The target is the Co2+/Mg2+ efflux protein ApaG from Candidatus Trichorickettsia mobilis.

Target sequence: MGISANQKQWIFIESTEDVRVSVQPEFYAEGSKIEQNSFVWLYSIRIENLSEIPIQVVGRHWQIFDANGKMEEVKGAGVVGQQPIIKPREVFEYTSQVRLFSSSGLMLGRYFAVNLATEQEFVINVPAFSLDINNDVRKIN

Starting nanobody, numbered sequentially along the chain: QVQLQESGGGLVQAGGSLRLSCAASGSIDGVIAMTWYRQAPGKQREWVATMDVLGIVKYASSVEGRFTLSRDNAKNTVYLQMNSLKPEDTAVYYCNLEKIFDEYWGQGTQVTVSS

Predicted complex (target, then binder):
Amino acid sequence: MGISANQKQWIFIESTEDVRVSVQPEFYAEGSKIEQNSFVWLYSIRIENLSEIPIQVVGRHWQIFDANGKMEEVKGAGVVGQQPIIKPREVFEYTSQVRLFSSSGLMLGRYFAVNLATEQEFVINVPAFSLDINNDVRKIN
Amino acid sequence: QVQLQESGGGLVQAGGSLRLSCAASGSIDGVIAMTWYRQAPGKQREWVATMDVLGIVKYASSVEGRFTLSRDNAKNTVYLQMNSLKPEDTAVYYCNLEKIFDEYWGQGTQVTVSS
Repeated sequence: MGISANQKQWIFIESTEDVRVSVQPEFYAEGSKIEQNSFVWLYSIRIENLSEIPIQVVGRHWQIFDANGKMEEVKGAGVVGQQPIIKPREVFEYTSQVRLFSSSGLMLGRYFAVNLATEQEFVINVPAFSLDINNDVRKIN
Repeated sequence: QVQLQESGGGLVQAGGSLRLSCAASGSIDGVIAMTWYRQAPGKQREWVATMDVLGIVKYASSVEGRFTLSRDNAKNTVYLQMNSLKPEDTAVYYCNLEKIFDEYWGQGTQVTVSS
């Protein structure tokens, strides 16, 4: 992807009710086996709480599409083994990975969260982001 | 298809140290997280520490500064070094390996910290 050619840039960004989600995917050639049609991306996520109340991320939902039209879904508790509490004006970041059997795809997602002041559940949208093998290889190694 | 084998639990005096190991057998391709949880008698399972795909570790506040999670890639093993142990650290410790579509658990190893 051309965006990863310079440095980590949070190109895919969406906000829901003062929570901002930024995503940076990166093709992970070292973990891929291109001759076996196995392609791996890392995706770094930044969840910023721009509000004045603490929130807790309790679950996630992913829809993962490959270039062949196959769709797979993930629903899981938390993120990276935890249900992080993100205090006002704080950020939670993590990196995860996904494997496709095509050289491109798309991920759509959302987080399920709790407003810890009211105990109400709400949904945080994740911007849809593409998974591509960018031919700009000067820094994607 | 992944099996996790925990070891290193036991009885230790308060202030002492233990190192827990979690060895993974089978394919570790696609791992997104390796996590330690613990569960004390009569309490809910508690998150302890997680290592992500980049090897970055996050800790529960109750253990930060005392516990260290590390990895030996040659052995497909993660270690939880537990220092300055307290009686409230007494629990069964469980290793968990998560892939995007799958999750695997170890059998648990007992840690008992006496005063």

All structures and outcomes described here were predicted by computation, and none was measured in an experiment.

## Mutant 1: D52Q

The CDR2 replacement D52Q was predicted to be advantageous relative to the starting nanobody. The aspartate had only grazed target Y94 and T95. Glutamine packed against target V80 and Y94 and formed a hydrogen bond to the T95 backbone, although binder L54 lost its contact with T95. The extra methylene probably let the neutral amide reach the target strand. This mutant became the current lead.

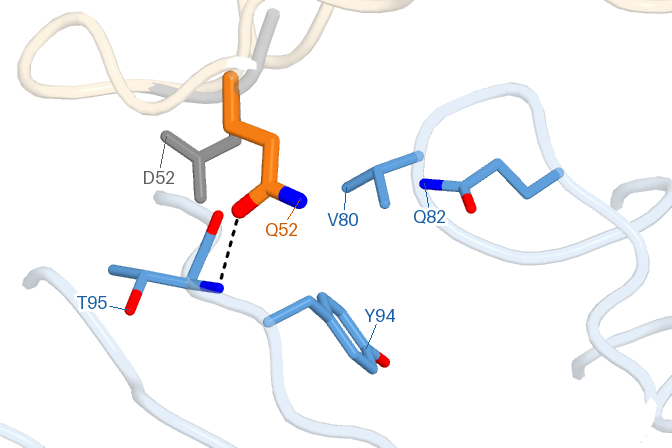
D52Q, with the old side chain in gray, the new one in orange, and target V80, Q82, Y94 and T95 in blue. Only one of the repeated predictions is pictured each time, with dashes for its possible hydrogen bonds; the text goes by what most predictions agree on, which may be fewer bonds.

## Mutant 2: K58I

With K58I in CDR2, the modelled interface deteriorated sharply. The lysine had rested against target F92 and hydrogen-bonded to the backbone of E93, whereas the mutant could not be placed reliably on the target. A shorter, branched hydrocarbon may be a poor substitute for a flexible chain with a polar tip. The lead kept K58.

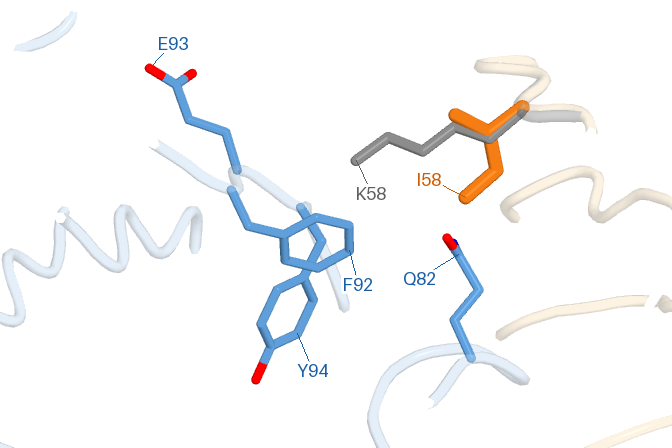
K58I superimposed on the lead's pose, near target Q82, F92, E93 and Y94.

## Mutant 3: G30R/E98L

Pairing replacements in CDR1 and CDR3, G30R/E98L was computed to be strongly unfavorable. In the lead, G30 lay at the fringe of target Q97 and R99, and E98 formed a salt bridge with target R60. No dependable binding mode emerged for the mutant. Leucine cannot make that salt bridge, and arginine might be repelled by target R99, but this pair could not separate the two effects.

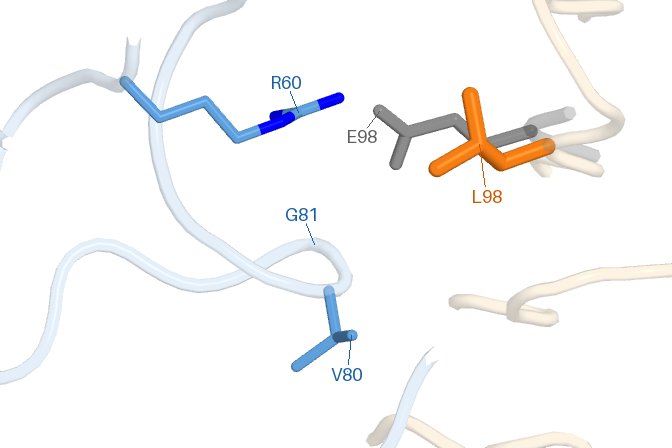
E98L overlaid on the lead's pose, with target R60, V80 and G81.

## Mutant 4: G30L/I100F

The modelled interface improved with G30L/I100F. In CDR1, leucine packed against target V40 and R99, where glycine had offered almost no contact. In CDR3, the isoleucine had touched target I64 and V98; phenylalanine retained these and also reached Y43, W62, V74 and M107. Binder T50 lost its hydrogen bond to the target V80 backbone.

The broad aromatic ring appeared to cover this hydrophobic patch more fully, although the gain could not be assigned to either replacement alone. Both joined D52Q in the current lead.

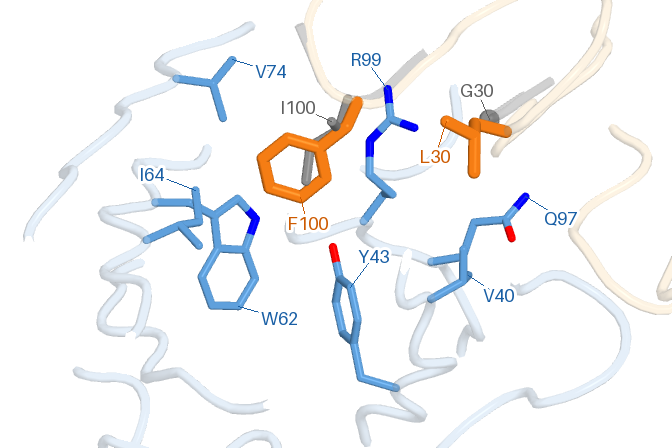
G30L/I100F among target V40, Y43, W62, I64, V74 and R99.

## Mutant 5: V31H/T50W

V31H/T50W, spanning CDR1 and CDR2, was predicted to be severely damaging. Binder V31 had made a backbone hydrogen bond to target Q97, while T50 only brushed target V80. The mutant had no reliable pose. Tryptophan may have been too bulky, or histidine may have disturbed CDR1, and neither was retained.

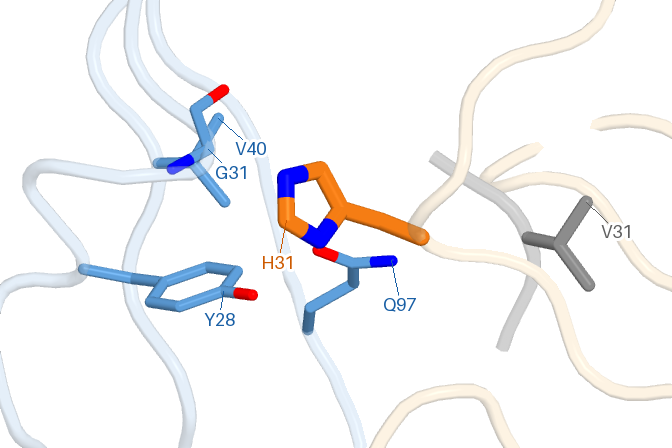
V31H placed on the lead's pose, beside target Y28, G31, V40 and Q97.

## Mutant 6: F101N

In CDR3, F101N was computed to be unfavorable. Phenylalanine had lain against target E72 and V74; asparagine kept the V74 contact and hydrogen-bonded to E72. Elsewhere, binder D29 gained a salt bridge with target R99, but binder I32 and F100 lost their packing on target Q97 and Y43, respectively. The new polar interactions apparently did not make up for the missing ring and lost packing, so F101 stayed.

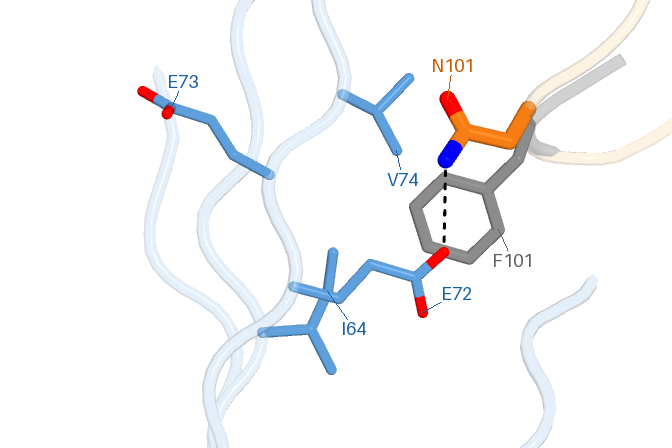
F101N next to target I64, E72, E73 and V74.

## Mutant 7: V53W

The modelled interface deteriorated greatly with the CDR2 replacement V53W. Valine had nestled against target L42, T95, S96 and Q97. Tryptophan touched target Y28 and L42 but gave up the T95 to Q97 stretch. Binder I32 also lost contact with target Q97, and binder K58 lost its hydrogen bond to target E93.

New contacts, from binder D29 to target R99 and from binder T50 and K58 to target Q82, did not compensate. The large indole probably shifted the nanobody away from a strand that compact valine could approach closely.

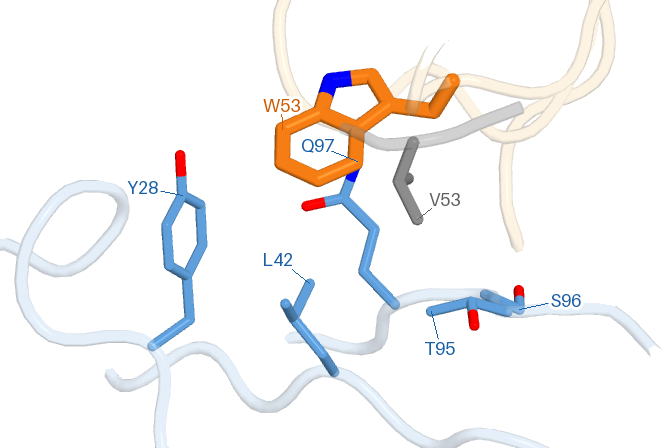
V53W with target Y28, L42, T95, S96 and Q97.

## Mutant 8: A33Y

A33Y in CDR1 was predicted to be highly damaging. The alanine methyl group had sat directly against target V80, and with tyrosine there was no trustworthy placement of the nanobody. A small residue that already touches the target may leave little room for a ring.

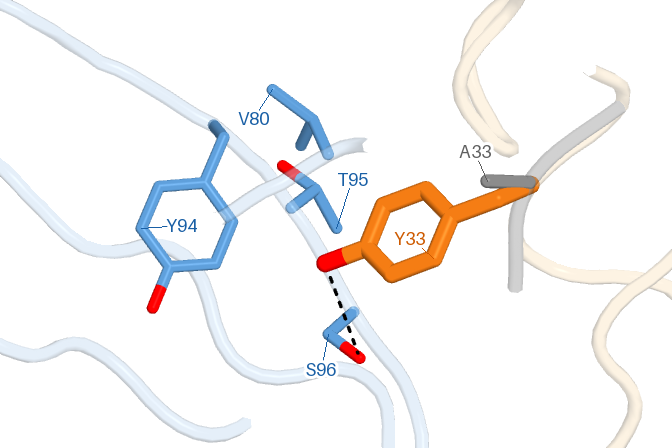
A33Y beside target V80, Y94, T95 and S96.

## Mutant 9: Q52H

Back in CDR2, Q52H was computed to be very unfavorable. Glutamine had combined packing on target V80 and Y94 with a hydrogen bond to the T95 backbone, while the histidine mutant's position remained uncertain. Histidine can also form hydrogen bonds, but its rigid ring presumably could not reproduce the geometry of the slender amide. The lead kept Q52.

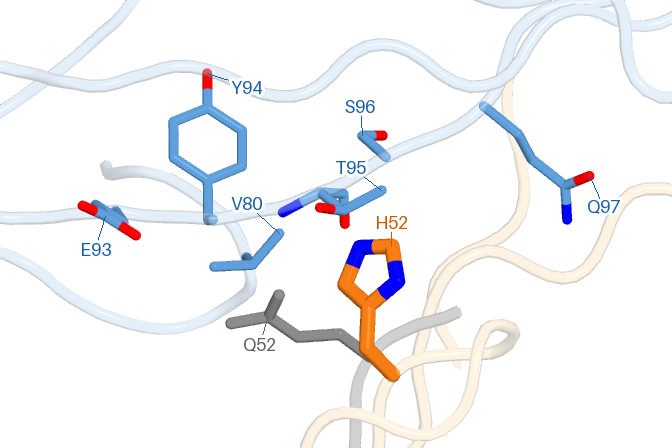
Q52H superimposed on the lead's pose, with target V80 and E93 through Q97.

## Mutant 10: L30V/F100D

The CDR1 and CDR3 pair L30V/F100D was predicted to be damaging. Valine still touched target R99 but exchanged V40 for Q97. Aspartate formed a salt bridge with target R99 in place of all the phenylalanine's hydrophobic contacts. Binder T50 regained its hydrogen bond to target V80, while binder I32 lost contact with target Q97. Vacating the hydrophobic patch was a plausible cost, although the shorter residue at position 30 may have contributed.

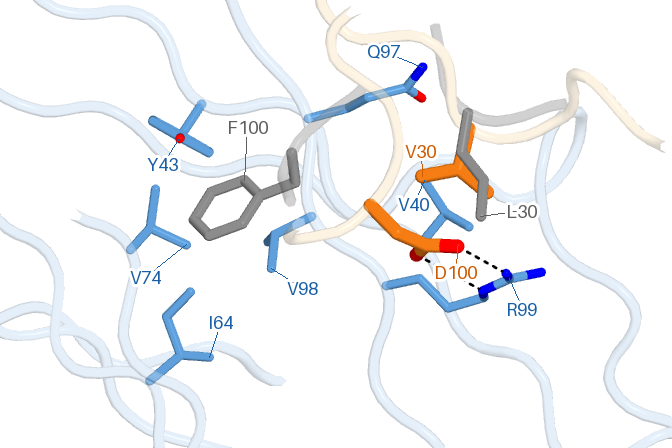
L30V/F100D among target V40, Y43, I64, V74, Q97, V98 and R99.

## Mutant 11: F101V

With F101V in CDR3, the modelled interface deteriorated. Valine preserved the packing on target E72 but no longer reached V74. Together with F101N, this suggested that the position benefits from the size and flat surface of the ring, and that hydrophobicity alone is insufficient.

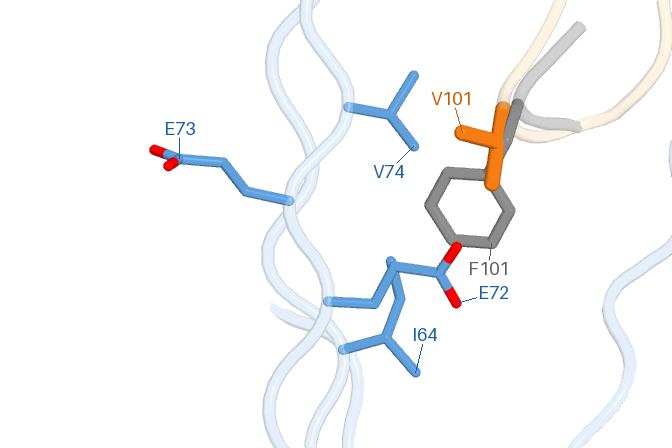
F101V near target I64, E72, E73 and V74.

## Mutant 12: E98I

The CDR3 replacement E98I was computed to be strongly unfavorable. The salt bridge to target R60 disappeared, and isoleucine made only glancing contact with target R60 and G81. Unlike G30R/E98L, this mutant isolated position 98, supporting the inference that a negative charge opposite the arginine matters.

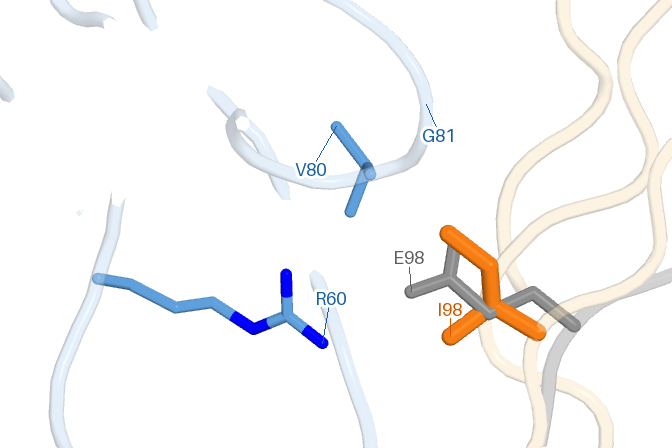
E98I alongside target R60, V80 and G81.

## Mutant 13: L30W/V31L

The adjacent CDR1 replacements L30W/V31L were predicted to be severely damaging. Tryptophan packed on target V40 and R99 as leucine had, position 31 kept its backbone hydrogen bond to target Q97, and binder T50 recovered its bond to the target V80 backbone. The contacts therefore did not explain the result, and the lead was unchanged.

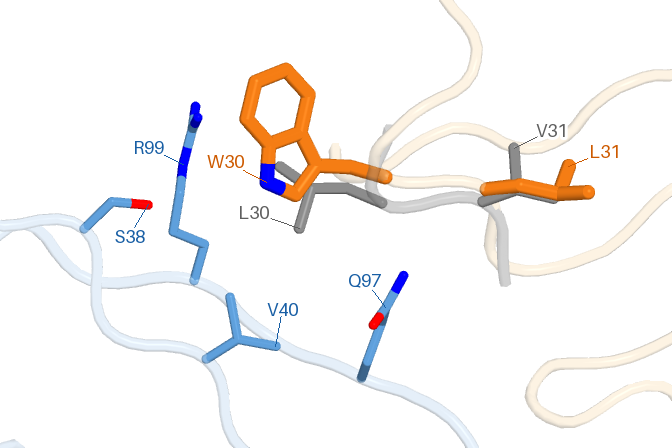
L30W/V31L with target S38, V40, Q97 and R99.

## Mutant 14: L54Y

L54Y in CDR2 caused a large deterioration of the modelled interface. In the current lead, leucine lay against target Y28 and L42, but the tyrosine mutant yielded no convincing arrangement. Its longer, rigid side chain and polar hydroxyl may have fitted poorly against these residues.

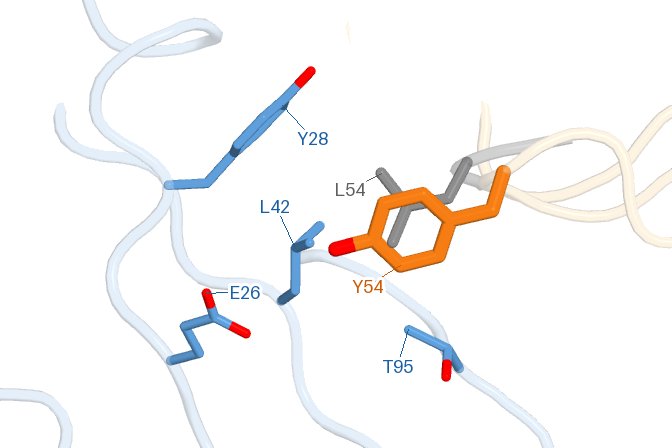
L54Y near target E26, Y28, L42 and T95.

## Mutant 15: L30G/Q52E

L30G/Q52E, in CDR1 and CDR2, was computed to be unfavorable. Glycine gave up the packing on target V40 and R99 and only skimmed Q97. Glutamate kept the contact with target Y94 and the T95 backbone hydrogen bond, but lost V80. Binder F100 traded target Y43 and W62 for Q97 and R99, binder I32 lost target Q97, and binder T50 regained its bond to target V80. The changes thus spread into CDR3, and either replacement could have been responsible.

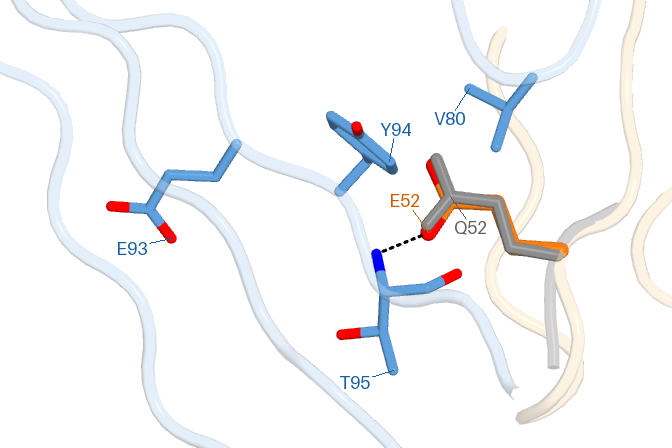
Q52E beside target V80, E93, Y94 and T95.

## The final design and what the predictions favor

The best design was mutant 4, carrying D52Q/G30L/I100F. Its modelled interface was greatly improved over the start and was predicted with confidence.

Final sequence: QVQLQESGGGLVQAGGSLRLSCAASGSIDLVIAMTWYRQAPGKQREWVATMQVLGIVKYASSVEGRFTLSRDNAKNTVYLQMNSLKPEDTAVYYCNLEKFFDEYWGQGTQVTVSS

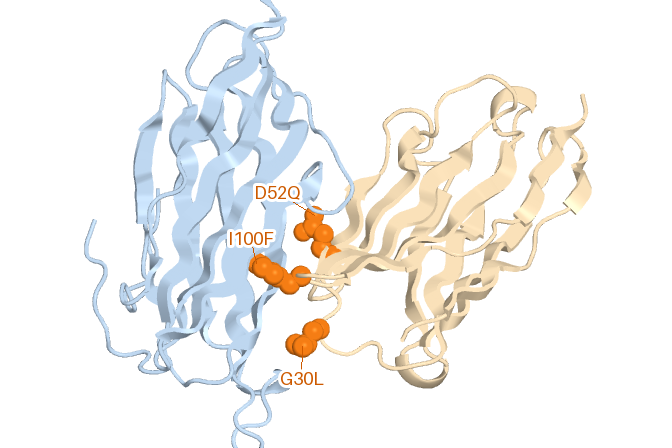
The final complex, with the target in pale blue, the binder in pale orange, and the side chains from D52Q/G30L/I100F as orange spheres.

Against ApaG, the predictions favor aromatic packing from CDR3, with F100 on the hydrophobic patch around target W62, I64 and V98, and F101 against target E72 and V74. They also favor a medium-sized aliphatic residue, L30, against target V40 and R99, although positions 30 and 100 were only changed in double mutants. The preferred polar residues are E98 opposite target R60, and the flexible Q52 and K58, which bond to the target backbone at T95 and E93.

Where the fit appears close, the predictions favor keeping binder A33 small and V53 and L54 aliphatic. They argue against large rings at those positions, histidine at 52, smaller residues at 101, and hydrocarbon side chains in place of the charges at 58 and 98.